Interviewer: This site mixes arginines and a glutamate with leucine, methionine and aromatic side chains. How does a binder cover the greasy parts while satisfying the charges?

Designer: That is the problem posed by our target, a transcription elongation factor regulatory protein from Pseudomonadota. All structures and effects here are computed, not measured.

Interviewer: The target sequence is MSVAFTKEESAETASETLLPDRPISSHPNLVTEAGLKALEAQLQQAREGYSAASTIEDVNERRRQAAGPMRDLRYFAERVRTAQLMPDPTSDETVAFGSTVTFSRDDGRVQTYRIVGEDEADPKLGSISYVSPVARVLMGKTIGDVVSVGDHELEIVAIS

The starting design, an 89-residue minibinder, is RRKLSKEEKEKVEKAIEEFKEKIEKVDKMSPEEAFKSGMEFIDIMAKYLGEKLGNYLREILKLFEKEKLPLKFALEDILELAKEILEKQ

Co-folded model of the target and the binder:
């Protein structure tokens, strides 16, 4: 039993240490100031995770525990490197990157989202990516404009 | 590359042994010397084990240099990965 599994265990362990890279977006990496700070914090967390894993004596366990931090290091280092810090919007008249937009939907619901970068976006917390379909149709619009997303219409009520 | 010839496999095995000996002395190397040694080994891996693998490992080592992370364990992991890939040949 142990002899039969030694080779397979080694191959499985090696497979576990070569996690697939996280996809890197082809869109420009636009970030808010908070978004850049969050990327830098994620990069630092990945450094700390790798350093903690590097103290493990067993080579196979060390590589297994380092795999996630390594994947994160590669992702967040590139995102920090390519980050394009955008200025805060200076106008409440036109939707821009970093704007907070309130719109009414054709079903009567009112939603508020801030338009941010891809890594910062979390719709559950009130932010959407500037590349999302909703953000794309809102960009450049003014209060009172009506835009379409799929079969639905959105009317812009407020911009801040 | 699809498969290594017996001659090519022996060249990679020799490079692995030479790199293993360098790693055993890495604590006595400057970070620049350790980085250069790692890059030289990765060039051999790229030549015989695949350019995609070589590019992946170069980016990792450059990342460690830029972020000032400990190179010793990275070099050990690169060595072990090379051995595992060769075993699958």
């Amino acid at each position: 039993m142990s002899v039969a599994f030694t080779k397979e265990e080694s191959a499985e362990t090696a497979s576990e240490t070569l996690l697939p890279d996280r996809p890197i977006s082809s869109h420009p990496n636009l970030v808010t100031e908070a978004g850049l700070k969050a990327l830098e914090a994620q990069l630092q967390q990945a450094r700390e995770g790798y350093s903690a894993a590097s103290t493990i004596e067993d080579v196979n366990e060390r590589r297994r525990q380092a795999a996630g931090p390594m994947r994160d290091l590669r992702y967040f280092a590139e995102r920090v490197r390519t980050a394009q810090l955008m200025p805060d919007p200076t106008s409440d008249e036109t939707v821009a990157f970093g704007s907070t937009v309130t719109f009414s939907r054709d079903d009567g619901r009112v939603q508020t989202y801030r338009i941010v970068g891809e890594d910062e976006a979390d719709p559950k917390l009130g932010s959407i990516s500037y590349v999302s379909p909703v953000a794309r149709v809102l960009m450049g619009k003014t209060i009172g404009d009506v835009v379409s997303v799929g079969d639905h219409e959105l009317e812009i009520v407020a911009i801040s | 590359r699809r498969k290594l010839s017996k001659e090519e496999k022996e060249k990679v095995e020799k490079a692995i042994e030479e790199f293993k000996e360098k790693i055993e002395k890495v604590d006595k190397m400057s970070p620049e010397e350790a980085f250069k040694s790692g890059m030289e080994f990765i060039d051999i891996m790229a030549k015989y084990l695949g350019e995609k693998l070589g590019n992946y490992l170069r980016e990792i080592l450059k990342l460690f240099e830029k972020e000032k992370l400990p190179l010793k364990f990275a070099l050990e992991d690169i060595l072990e990965l090379a051995k595992e890939i060769l075993e699958k040949q």

I'm deciding whether to order L63W/E80Q. Is its predicted binding better or worse?

Designer: Worse. It enlarges a leucine in the binder's helix 3 and removes a charge from helix 4. Neither the start nor this variant can be placed reliably on the target, so contacts offer no explanation.

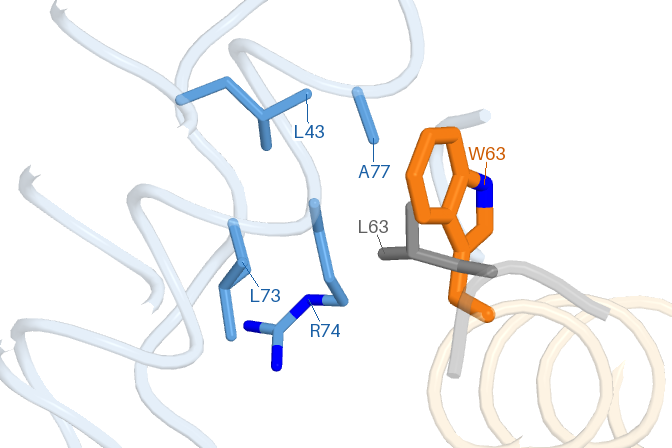
L63W near target L43, L73, R74 and A77, with the old side chain gray, the new one orange and target residues blue. In every panel, a dashed line is a polar contact in that particular model; the discussion ignores those that don't recur across predictions.

Interviewer: Assume I60W/L69F is introduced. Is binding predicted to drop?

Designer: Yes, it is. Aromatic rings replace aliphatic side chains in helix 3 and the following loop, but the placement remains uncertain. The start stays our working design.

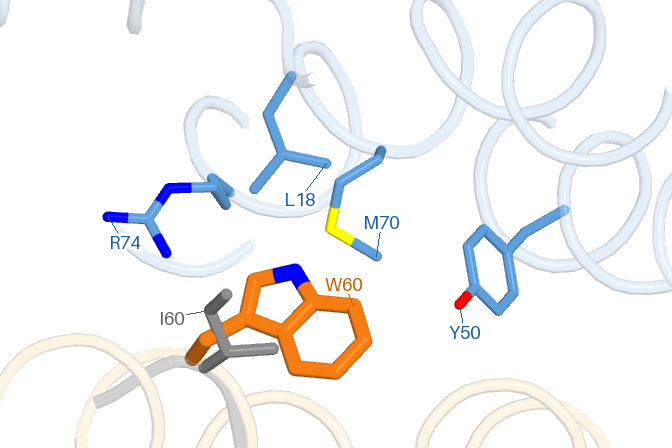
I60W with target L18, Y50, M70 and R74.

Interviewer: Should L63I/L69N go into affinity maturation?

Designer: That's optional, as predicted binding is about the same. One leucine becomes its isomer and the other turns polar, still without a dependable binding mode. We keep the start.

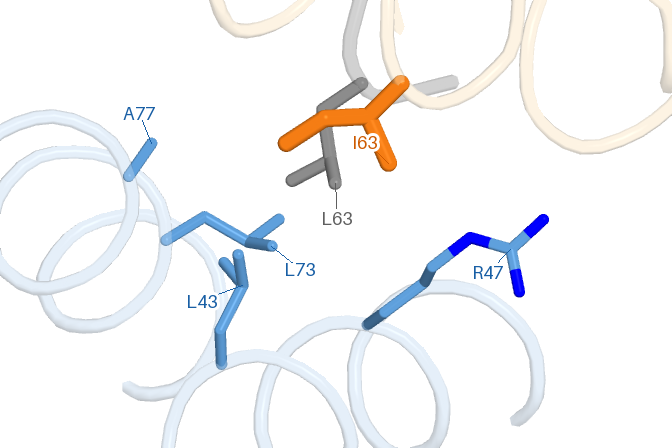
L63I with target L43, R47, L73 and A77.

Interviewer: In what direction, if any, does I60V/F73N move binding?

Designer: Upward, in the prediction, and a credible complex appears. The binder's V60 grazes target M70 and R74. Its N73, in helix 4, hydrogen-bonds to target Y50 and lies against target R62, with a backbone hydrogen bond there too. Smaller side chains may let the helices settle, though I can't divide the credit. This becomes the working design.

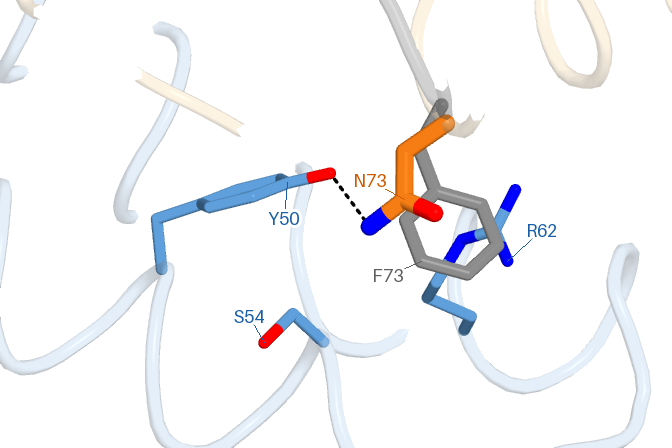
F73N with target Y50, S54 and R62.

Interviewer: How does binding shift with I42V/L53A?

Designer: The prediction shifts sharply downward, and the complex becomes uncertain again. The binder's I42, in helix 2, has no steady target contact, and its L53, in helix 3, only brushes target F5 and T13. Trimming both may weaken the binder's own core. We discard the pair.

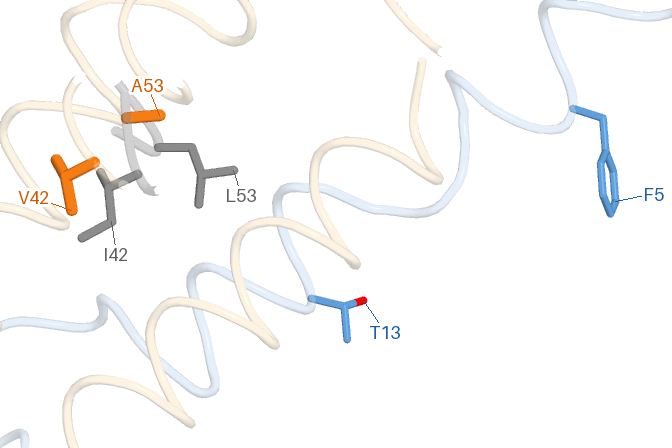
L53A and I42V, with target F5 and T13.

Interviewer: Is D77H/I85A expected to bind better or worse than the working design?

Designer: Far worse. In helix 4, the binder's D77 forms a salt bridge with target R62 and rests against R63, while its I85 meets target T13. The variant gives up a charge and a hydrophobic side chain together and has no reliable placement. Either could matter, and we adopt neither.

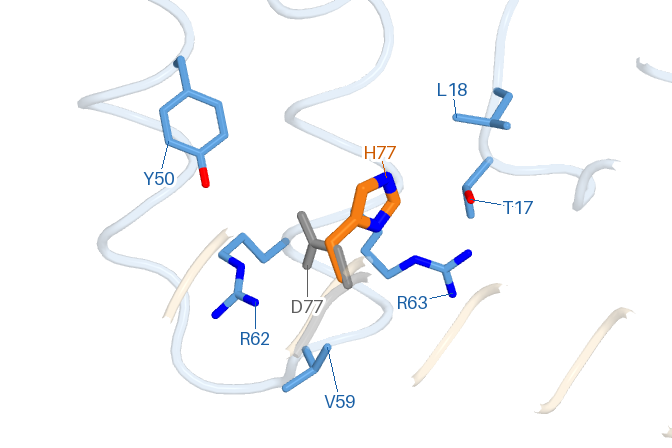
D77H with target Y50, V59, R62 and R63.

Interviewer: Suppose we introduce K52L/Y56W. Does predicted binding fall?

Designer: Yes, steeply, and the binding mode is no longer clear. In helix 3, the binder's K52 only skims target E9, but its Y56 nestles against target L18 and R74. Tryptophan may be too bulky there, or leucine may suit the acidic neighbor poorly. The working design stands.

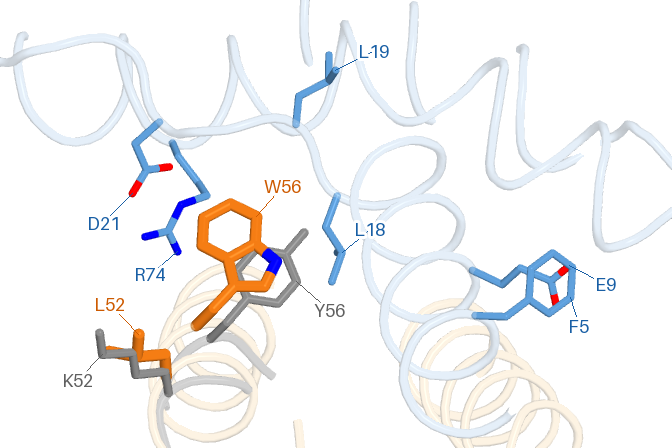
Y56W and K52L with target F5, E9, L18 and R74.

Interviewer: Does E59S belong in the maturation round?

Designer: Yes, it's predicted to boost binding. The glutamate in helix 3 hardly reaches target R74, whereas serine hydrogen-bonds to it. The binder's L69 also gains contact with target Y50. A short, well-placed hydroxyl appears more useful than an opposite charge that never pairs up. We carry S59 forward.

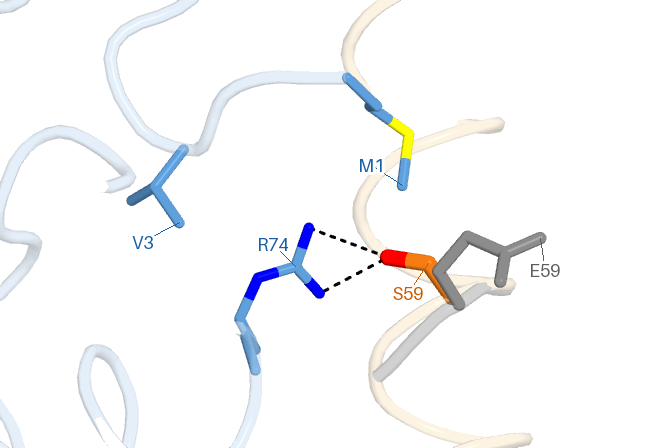
E59S with target M1, V3 and R74.

Interviewer: Which way does L69M/E80Y move things?

Designer: Strongly upward for predicted binding. In the binder's loop, L69 touches only target Y50, while the flexible M69 reaches R47 and L73 as well. The binder's Y80 retains the glutamate's contact with target R63 and adds V59.

Nearby, binder N73 loses its hydrogen bonds and its hold on target R62, instead leaning on target Y50, which now hydrogen-bonds to binder D77. Binder V60 settles against target M70. Broader packing plausibly outweighs the losses, and we keep both substitutions.

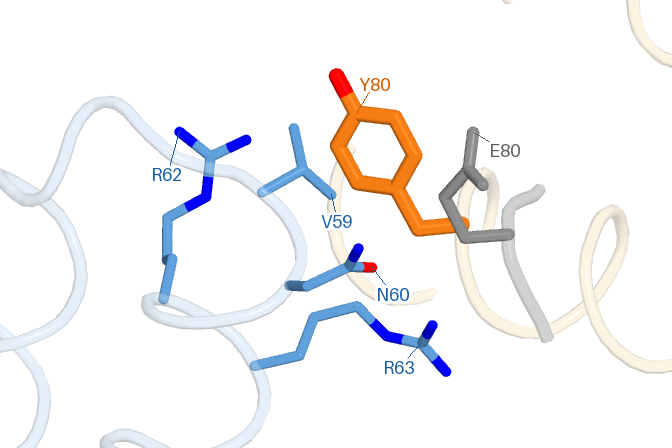
E80Y with target V59, R62 and R63.

Interviewer: Can you tell me how binding shifts with K52Y/F64D?

Designer: It shifts far downward in the model, leaving no trustworthy complex. The binder's K52 lies along target E9, and its F64, in helix 3, covers target Y50 and M70. Burying aspartate against that nonpolar patch is probably costly, though the tyrosine may contribute. We leave both out.

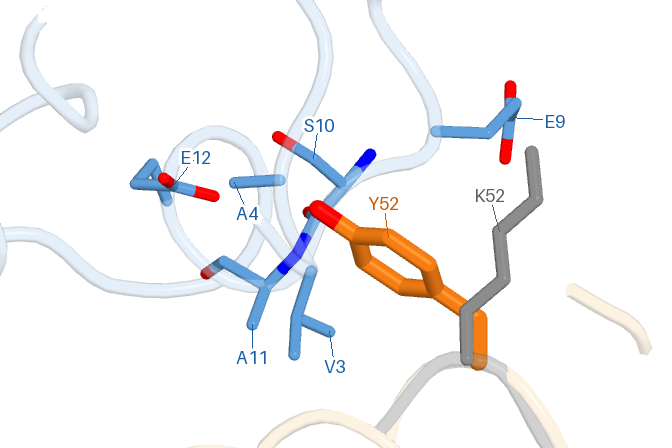
K52Y with target V3, A4, E9 and E12.

Interviewer: I'm considering ordering D77H/L81T. Better or worse?

Designer: Better, by prediction. At binder position 77, contact with target Y50, including the hydrogen bond, gives way to histidine resting on target M70. At 81, leucine's contact with target L18 gives way to a threonine hydrogen bond with target R63.

Binder K52 gains a salt bridge to target E9, binder F64 reaches target L73, and binder E84 switches its hydrogen bond from target S15 to T17. Binder N73 leaves target Y50. We adopt both. D77H also appears in the unfavorable pair with I85A, so its partner or the surrounding design evidently matters.

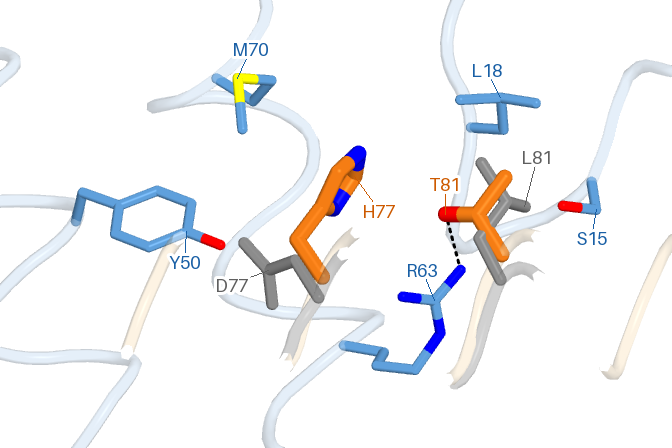
D77H and L81T with target L18, Y50, R63 and M70.

Interviewer: Assume N55G/E67R goes in. Is a drop predicted?

Designer: Yes, a large one, with no convincing placement. The binder's N55 scarcely meets target V3, but its E67 lies against target L43 and forms a salt bridge with R47. Reversing that charge probably brings repulsion, and glycine may also loosen helix 3. We take neither.

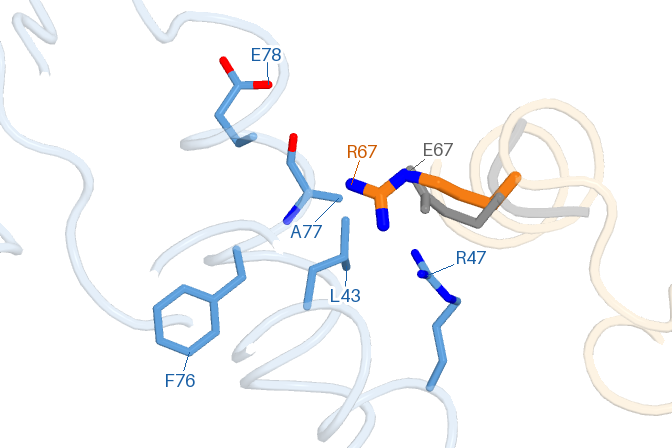
E67R with target L43, R47, F76 and A77.

Interviewer: Should K52N go forward for maturation?

Designer: It's optional, since predicted binding seems unaffected. Asparagine stays against target E9 and replaces the salt bridge with a hydrogen bond. That suggests a neutral polar partner suffices. The working design retains lysine.

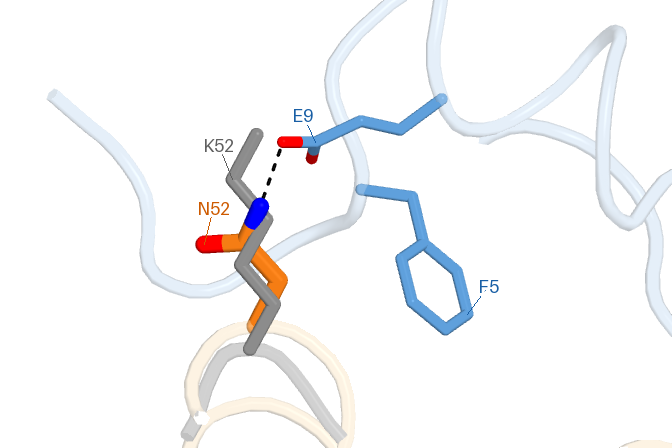
K52N with target F5 and E9.

Interviewer: In what direction does Y80E take binding?

Designer: The prediction stays put. Glutamate preserves tyrosine's contacts with target V59 and R63 and adds salt bridges to R62 and R63, perhaps offset by the cost of shedding water. This hints that M69 drives the earlier L69M/E80Y gain, although the background has changed. We keep Y80.

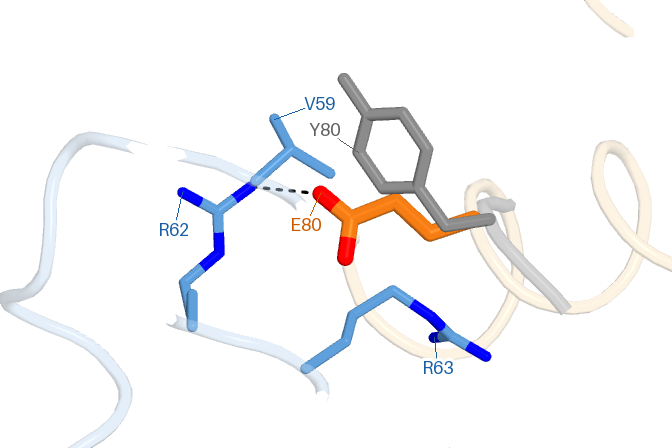
Y80E with target V59, R62 and R63.

Interviewer: And how does binding shift with Y80N/K88A?

Designer: Downward, as modelled. The binder's shorter N80 loses target V59 and only grazes R63. In helix 4, K88's hydrogen bond to the backbone of target T13 is replaced by a faint alanine contact with target F5. The binder moves, losing its K52 link to target E9 and its T81 bond to target R63, though its E84 gains a bond to target S15. Both substitutions may sacrifice useful reach, so we pass.

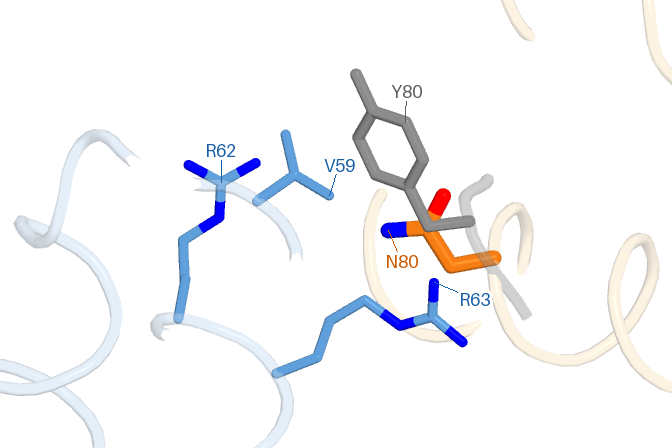
Y80N with target V59, R62 and R63.

Interviewer: If I order Y80F/T81I, should I expect better or worse binding?

Designer: Much worse, the prediction says. The binder's F80 stays against target R63 but trades V59 for T17. Its I81 cannot hydrogen-bond to R63 and merely brushes target L18. Binder E84 loses its bonds to target T17 and R63, and binder V60 leaves target M70. Removing both hydroxyls seems to unravel a polar network, so we retain them.

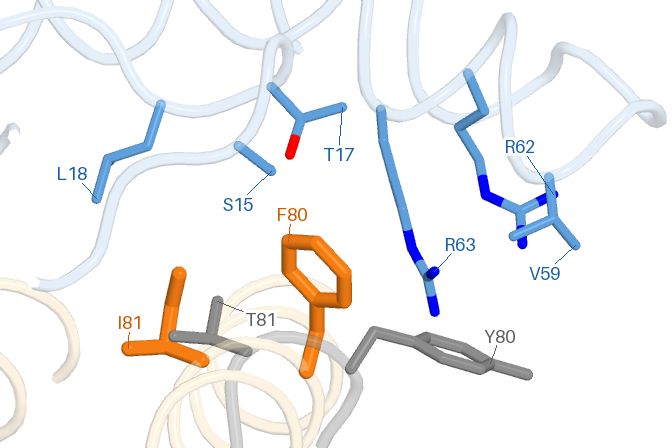
Y80F and T81I with target T17, L18, V59 and R63.

Interviewer: Suppose K52R/Y56R is introduced. Is binding predicted to drop?

Designer: Yes, heavily. The binder's R52 pairs with target E12 instead of E9. Its Y56 contacts target F5, L18 and R74, whereas R56 keeps L18, forms salt bridges to target E12 and D21, and bonds to the L19 backbone, but sits close to the like-charged R74.

The binder shifts. Its H77 gains bonds to target T17 and Y50, but its T81 and E84 lose their bonds to target R63, and its E67 leaves target L43. The new charge pairs apparently cannot repay that disruption, and we reject the pair.

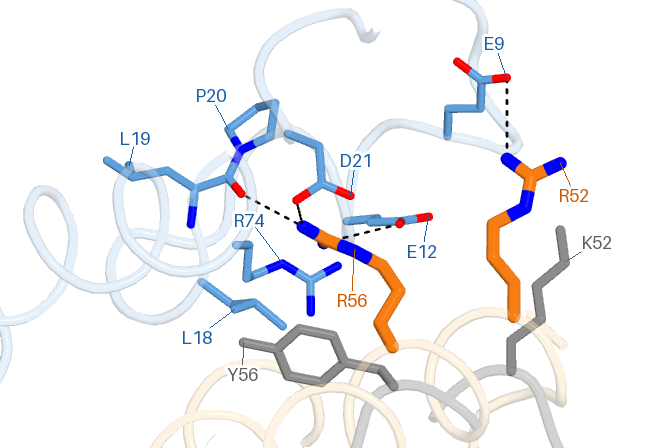
Y56R and K52R with target E9, E12, L18, D21 and R74.

Interviewer: Which design comes out best overall?

Designer: The one carrying E59S/I60V/L69M/F73N/D77H/E80Y/L81T. It has a confidently modelled interface and is predicted to bind far better than the start.

Its sequence is RRKLSKEEKEKVEKAIEEFKEKIEKVDKMSPEEAFKSGMEFIDIMAKYLGEKLGNYLRSVLKLFEKEKMPLKNALEHILYTAKEILEKQ

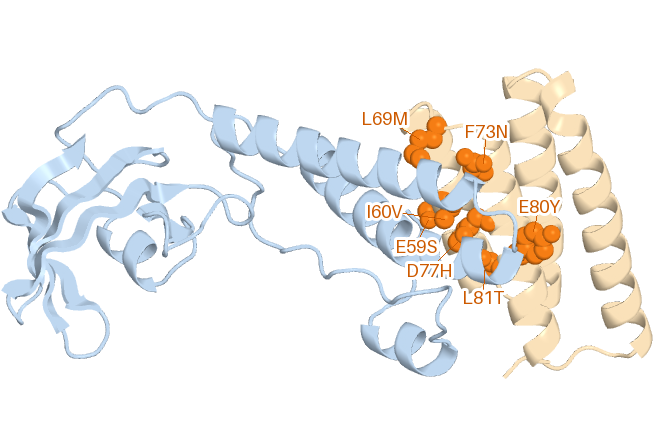
The final complex, with the target pale blue, the binder pale orange and side chains that differ from the start as orange spheres.

Interviewer: So what does this target want from a binder?

Designer: The predictions favor a nonpolar center, with binder V60, L63, F64 and M69, joined by H77, covering target Y50, M70 and L73. Beside it, binder Y56 lies across target F5, L18 and R74.

Around that center, they favor well-placed polar partners: binder S59 for target R74, E67 for target R47, and T81 and E84 for target R63. Binder K88 reaches the backbone of target T13. Lysine or asparagine serves at binder position 52, and tyrosine or glutamate at 80.

They argue against putting charge into the nonpolar patch, facing target arginines with more arginine, stripping the polar groups around target R63, and trimming hydrophobic residues that may support the fold. Those warnings come from paired substitutions, so the individual culprits remain inferences. Even an added salt bridge need not improve predicted binding.